Side-chain swaps in a minibinder against an acyl carrier protein

The target is an acyl carrier protein from Actinomycetes.

Target sequence: MSENTAVAVDTEELRSLVADALELPVEEVTDEAHFVDDLQVDSLMALEIVVNLEKKYGIKVAESDFKQVSTLLHVRALVDSKLK

Starting binder: SAFARFMERELDMYEEIMRWILKHKAVKLAIDLKDRLKRVYDIVVKHGLRDAAKRIERMRGILEEALKEFQ

In silico complex, binder last:
């Protein structure tokens, strides 16, 4: 168990990044709001999130990972998994 | 102007998205971005943003050529 627990992704920092990419108030990007169903996010908007994640965290998101960009919690889990 | 700076930031993001699309050969997303850029082109031309229009034309050309190769 090699934990970088002090570097666990800050959910509120991530919320701001996602809200900015979607051009939504941060209050609308709740932990479980579904980007497509609840926030009307399309594929290019989801890709904007992915590009911003790659830049901010220095990670690489594969096309198969792209489908995991569904809610803020899913995004956090994806970023956490790539930083390990 | 404020609108011109806003549009420059939007086009910067579209270029980053385009690079990701090209790297992953994402055909559907390439089509989607090309369609989006067609609409944005009309807006920037209406507002007289000549440099933005040229950037959009370059990106659309790159996407069209890439789509031919993705087949």
């Amino acid at each position: 168990m090699s934990e970088n627990t002090a570097v666990a992704v800050d959910t509120e920092e991530l919320r701001s990044l996602v809200a900015d990419a979607l051009e939504l108030p941060v209050e609308e990007v709740t932990d479980e709001a579904h980007f497509v169903d609840d926030l009307q996010v399309d594929s290019l908007m989801a890709l904007e999130i992915v590009v911003n994640l790659e830049k901010k965290y220095g990670i690489k998101v594969a096309e198969s990972d792209f489908k995991q960009v569904s809610t803020l919690l899913h995004v956090r889990a994806l970023v956490d998994s790539k930083l390990k | 102007s404020a609108f011109a700076r806003f549009m420059e930031r939007e086009l910067d993001m579209y270029e980053e998205i385009m690079r990701w699309i090209l790297k992953h050969k994402a055909v559907k997303l390439a089509i989607d971005l090309k369609d989006r850029l067609k609409r944005v082109y009309d807006i920037v031309v209406k507002h007289g943003l000549r440099d933005a229009a040229k950037r959009i034309e370059r990106m659309r050309g790159i996407l069209e050529e890439a789509l031919k190769e993705f087949q």

Every structure and binding outcome here is a computed prediction, and nothing has been measured.

Step 1 swaps W to V at position 20 of the binder, which in this model appears to leave it far worse at binding. W20, on the first helix, lies against target L47 and E63 and hydrogen bonds to target E54. Valine has neither that reach nor a side-chain donor, which may be why the variant cannot be placed reliably. The starting design remains the incumbent, the best so far and the base for each new swap.

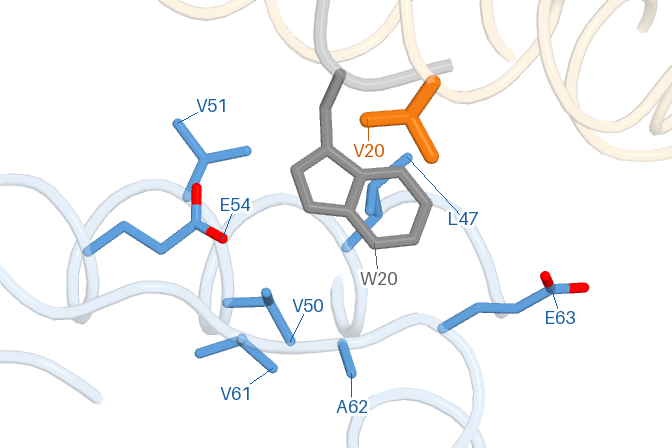
W to V at position 20 near target L47, E54 and E63, with the old side chain gray, the new one orange and target residues blue. The close-ups each come from a single predicted structure, whose polar contacts are dashed; some don't hold up in repeat predictions, and the text doesn't count them.

Step 2, E to R at position 10, is likely a large improvement. On the binder's first helix, E10 puts a negative charge close to target E23. Arginine removes that presumed repulsion and forms a salt bridge with target E48. This variant becomes the incumbent.

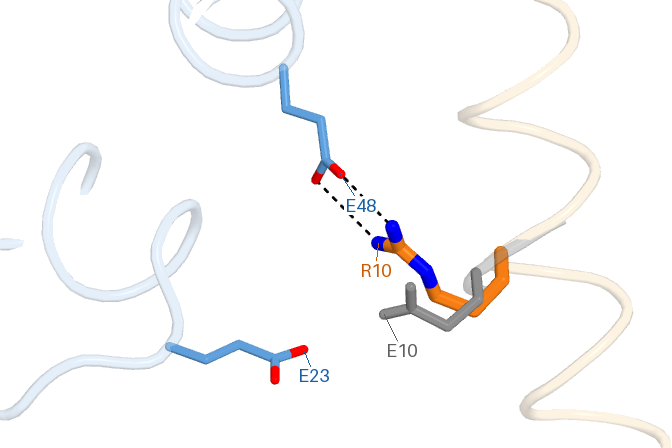
E to R at position 10, with target E23 and E48.

Step 3 is K to E at position 23, which, from what the model says, likely has little effect on binding. The binder's K23 sits near the similarly charged target K60. Glutamate finds no lasting partner, while binder R10 gains a salt bridge with target E23. These favorable-looking changes do not explain the flat result, and the incumbent stays.

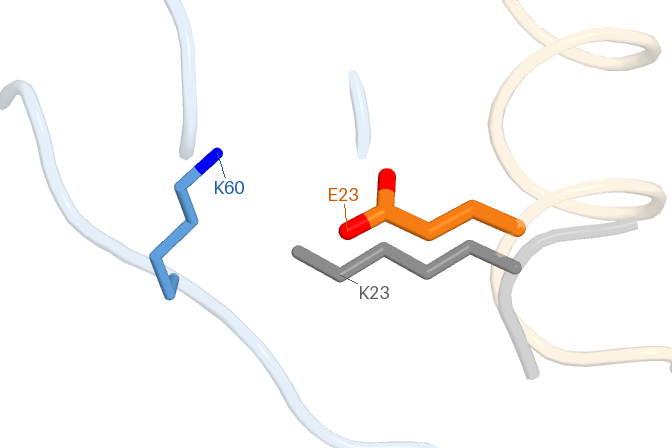
K to E at position 23, with target K60.

Step 4 combines I to V at position 21, L to V at position 29 and L to R at position 33. The predicted verdict is a badly impaired binder. In the incumbent, I21 meets target L47, L29 meets target S43 and F66, and L33 grazes target L44. The variant has no dependable placement. Shortened hydrophobic side chains or the new charge could each be responsible.

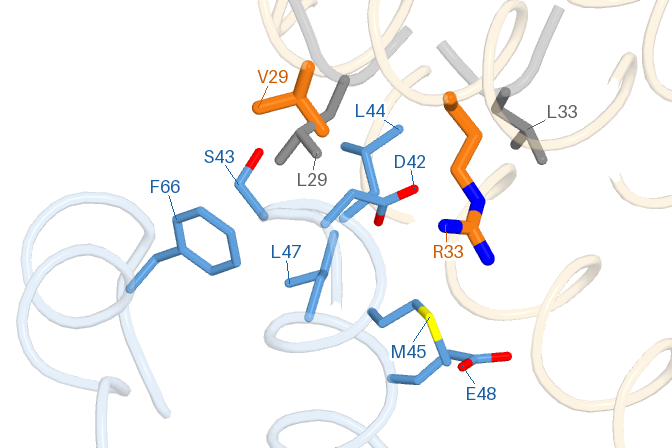
L to V at position 29 and L to R at position 33, near target S43, L44 and F66.

Step 5 introduces R to F at position 36, producing a large predicted loss in binding. R36, on the binder's second helix, rests on target L44 and forms a salt bridge with target D42. Phenylalanine keeps only the packing, suggesting that the charge pair matters.

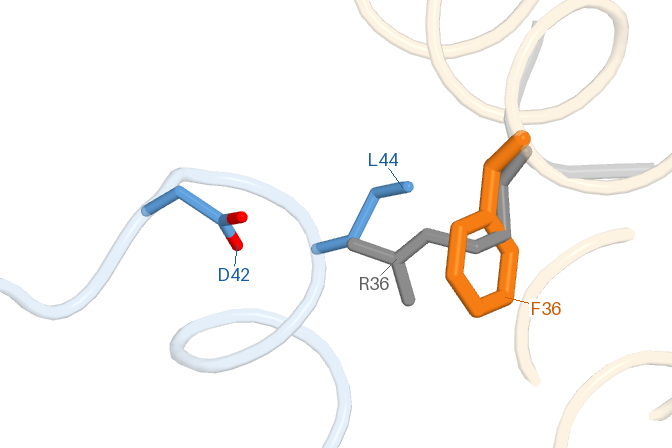
R to F at position 36, with target D42 and L44.

Step 6 swaps A to Q at position 26, D to E at position 32 and L to K at position 33. The bottom line is much poorer predicted binding. The binder's A26, in a loop, only brushes target E63, while its D32 and, more lightly, L33 touch target L44. The modelled complex is too uncertain to show new contacts, and no single swap can be blamed.

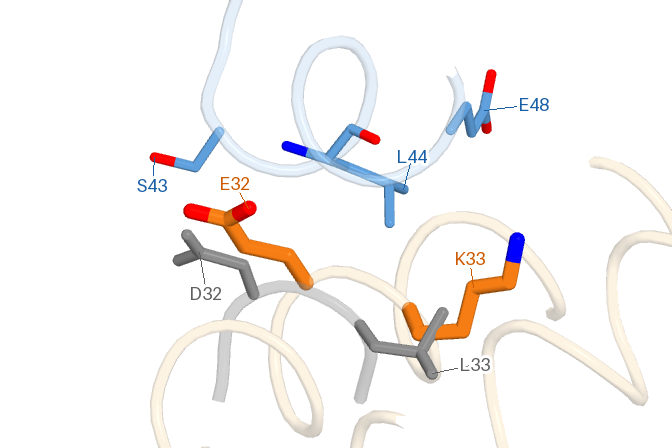
D to E at position 32 and L to K at position 33, near target S43, L44 and E48.

Step 7, L to F at position 33, appears in this model to leave the binder worse at binding. The ring sits more fully on target L44 than leucine does, and binder W20 picks up target V51. The contacts do not explain the loss, a reminder that more packing need not mean a better design.

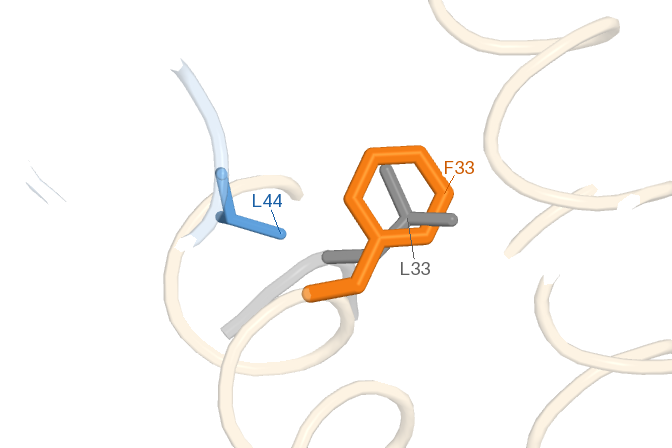
L to F at position 33, with target L44.

Step 8 joins W to Y at position 20, L to F at position 29 and L to T at position 33, and is likely a large setback. The original residues reach target S43, L44, L47, E54, E63 and F66, whereas the variant settles into no convincing arrangement. The first two swaps look conservative, but all three change shape, and their effects cannot be separated.

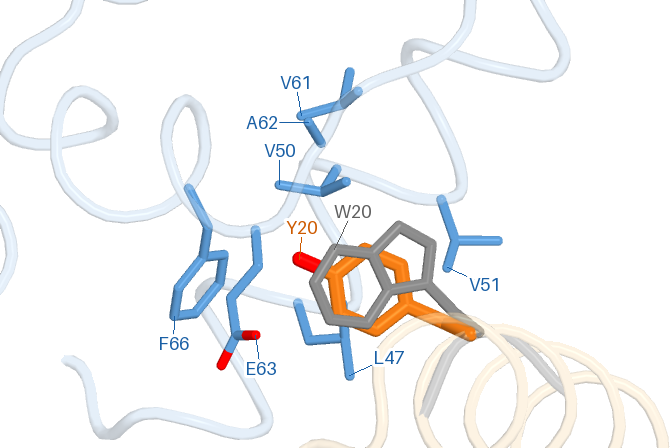
W to Y at position 20, laid onto the earlier design's pose near target L47, E63 and F66.

Step 9 is H to V at position 24, which the model says likely diminishes binding greatly. H24, late in the binder's first helix, leans on target A62. Valine makes no consistent contact, perhaps because it is too short.

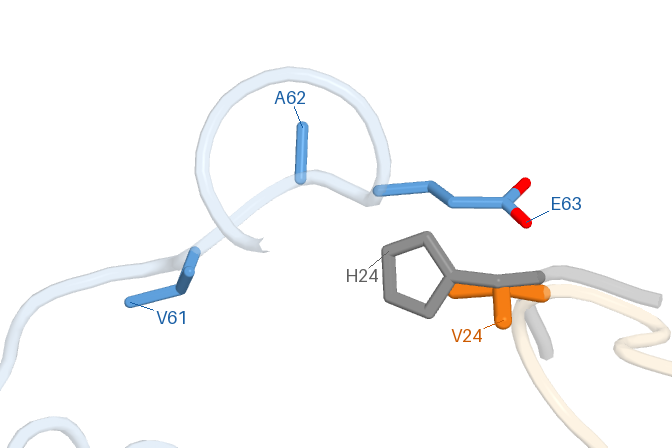
H to V at position 24, with target V61, A62 and E63.

Step 10 brings together R to V at position 10, E to W at position 16 and I to V at position 17. The computed verdict is a much weaker binder. Binder W16 still lies on target V51 and K55, and binder V17 on target L47 and E48. However, the salt bridges from position 10 to target E48 and from position 16 to target K55 are gone, a plausible cause that this step does not isolate.

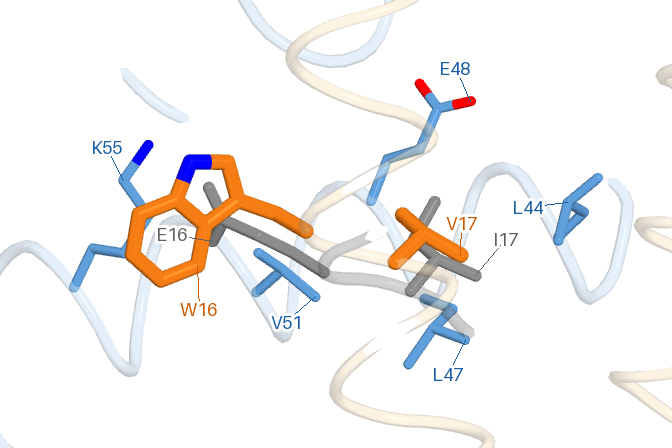
I to V at position 17 and E to W at position 16, near target L47, E48, V51 and K55.

Step 11 introduces I to A at position 17, L to I at position 29 and R to E at position 36, producing a steep loss in modelled binding. Position 29 gains target L47, but position 17 loses target E48, and binder W20 loses its hydrogen bond to target E54. The salt bridge to target D42 also disappears, as in step 5, though any of the swaps may contribute.

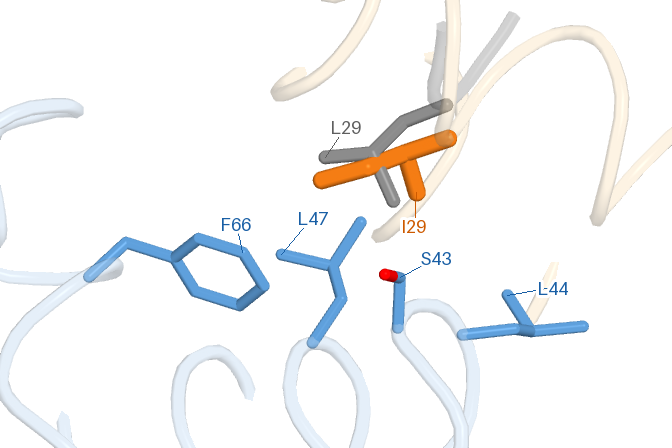
L to I at position 29, near target S43, L47 and F66.

Step 12 is L to Y at position 33, and it comes down to far poorer predicted binding. Tyrosine presses on target L44, which leucine only skims, but binder L29 loses target S43 and binder D32 loses its packing on target L44. Together with step 7, this suggests that an aromatic ring fits poorly here.

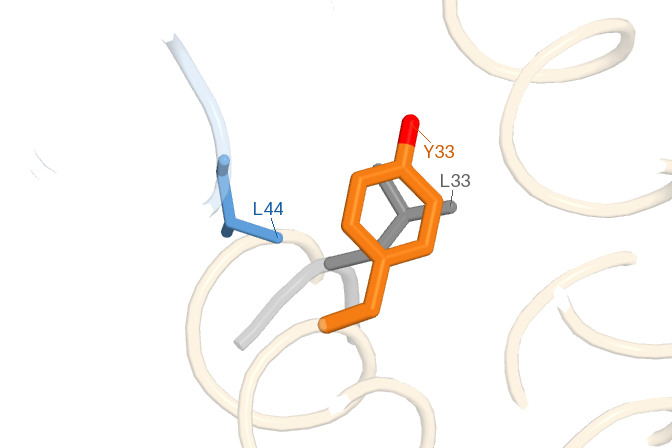
L to Y at position 33, with target L44.

Step 13, I to Q at position 17, appears in this model to leave the binder better at binding. I17, on the first helix, lies against target L47 and E48. Glutamine keeps the former and hydrogen bonds to the backbone of target L44. It probably suits this spot because its carbons can pack while its amide reaches a polar partner. This variant becomes the incumbent.

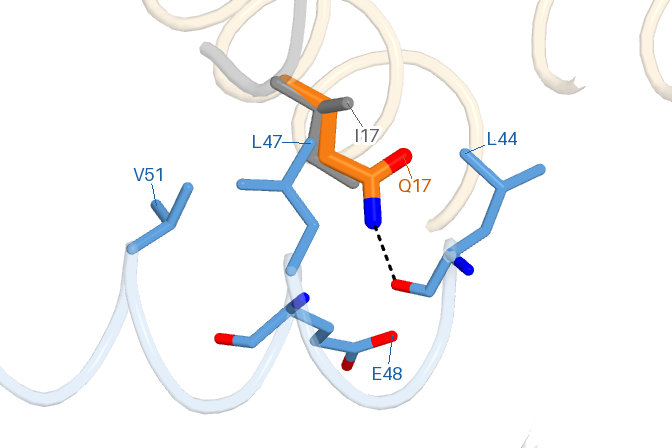
I to Q at position 17, near target L44, L47 and E48.

Step 14 combines A to R at position 4, F to Y at position 6 and K to E at position 23, and is likely an improvement. Position 4 has no regular target contact before or after. Binder Y6, unlike F6, packs against target E23 and hydrogen bonds to it. Position 23 trades a like charge near target K60 for a glancing contact. The tyrosine is a tempting explanation, since the position 23 swap was neutral in step 3, but it is not tested alone. All three pass into the new incumbent.

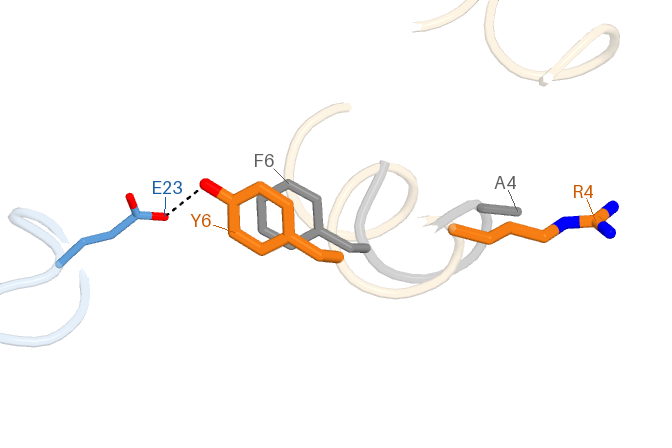
F to Y at position 6 and A to R at position 4, with target E23.

Step 15 is R to L at position 10, which, according to the model, likely diminishes binding sharply. Leucine loses the salt bridge to target E48 and finds no replacement. Binder Y6 also loses its hydrogen bond to target E23, and binder M13 its contact with target V51. Arginine thus seems to offer more than the absence of a negative charge.

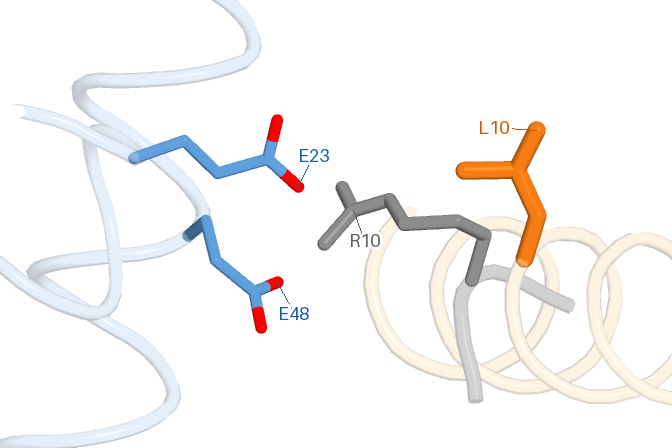
R to L at position 10, with target E23 and E48.

Step 16 swaps W to R at position 20, and the predicted verdict is a severely impaired binder. The incumbent's W20 nestles among target L47, V50, A62, E63 and F66 and hydrogen bonds to target E54. With arginine, no trustworthy complex emerges. Like valine, it presumably cannot replace the broad ring on this largely hydrophobic patch.

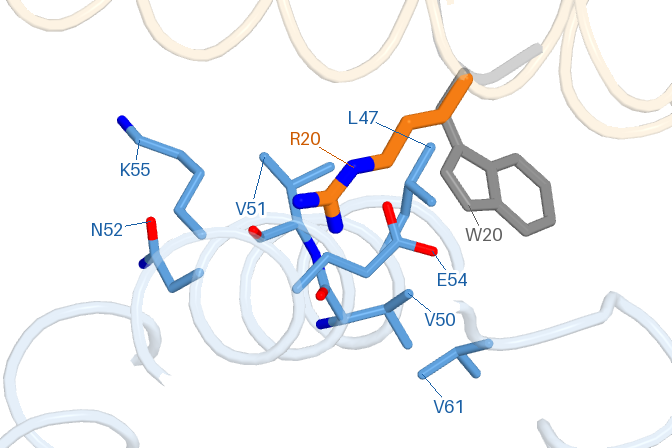
W to R at position 20, laid onto the earlier design's pose near target L47, V50 and E54.

Step 17 introduces I to F at position 21, producing a large computed loss in binding. Binder I21 rests on target L47, and the variant's placement is left uncertain. Phenylalanine may be too bulky here, though there are no reliable contacts to confirm it.

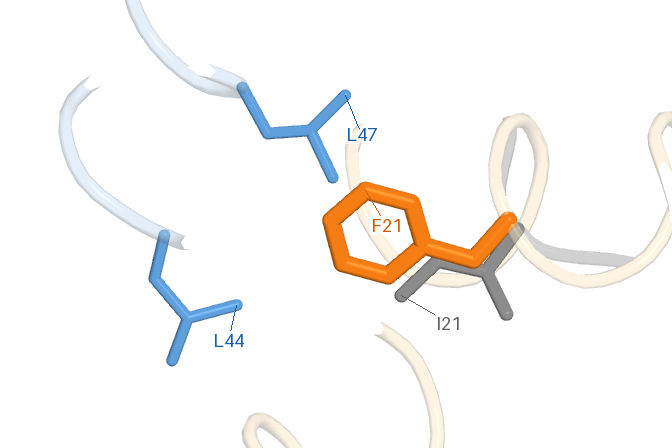
I to F at position 21, laid onto the earlier design's pose near target L44 and L47.

Step 18 is A to K at position 26, and the upshot is much poorer expected binding. Where alanine hardly reaches target E63, lysine packs against it and forms a salt bridge, but binder D32 loses a hydrogen bond to target S43. The new pairing may shift the second helix, although the contacts do not clearly explain so large a loss.

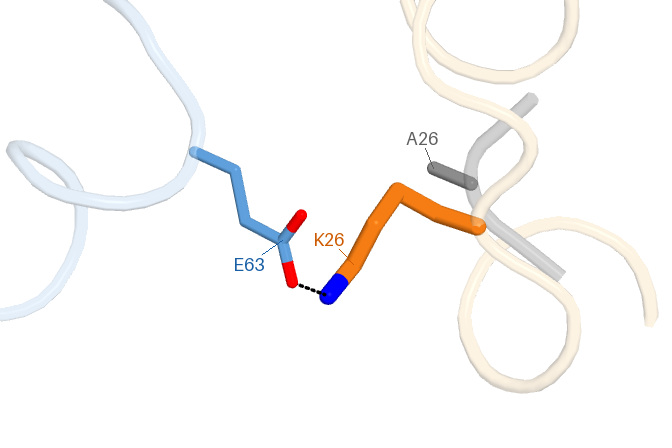
A to K at position 26, with target E63.

The best design overall is the incumbent from step 14, predicted to bind far better than the start. It carries R4, Y6, R10, Q17 and E23.

Final binder: SAFRRYMERRLDMYEEQMRWILEHKAVKLAIDLKDRLKRVYDIVVKHGLRDAAKRIERMRGILEEALKEFQ

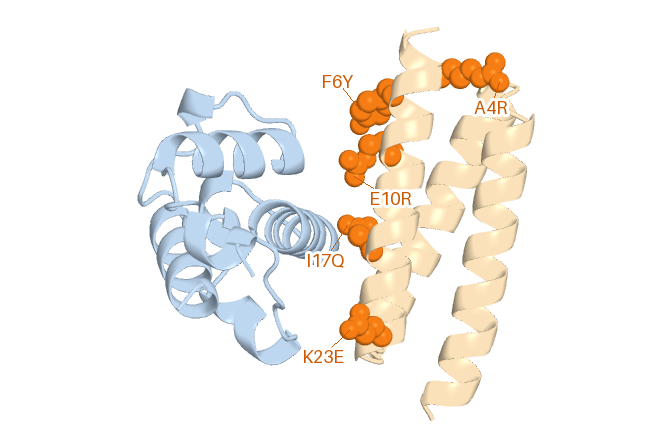
The whole final complex, with the target pale blue, the binder pale orange and side chains that differ from the start as orange spheres.

The predictions favor a binder that covers target L44, L47, V51 and F66 with closely fitted hydrophobic side chains: tryptophan at position 20, isoleucine at 21 and leucines at 29 and 33, alongside M13, which is never varied. Around these they favor arginine at 10 for target E48, arginine at 36 for target D42, glutamine at 17 for the backbone of target L44, and histidine over valine at 24. Binder Y6, E16 and D32 pair with target E23, K55 and S43 respectively, though these positions are changed only in combination.

The predictions argue against an acidic or hydrophobic residue at position 10, replacing the tryptophan at 20, aromatic rings at 21 or 33, lysine at 26 and losing the positive charge at 36. They favor judging each new contact by what happens to the rest of the interface.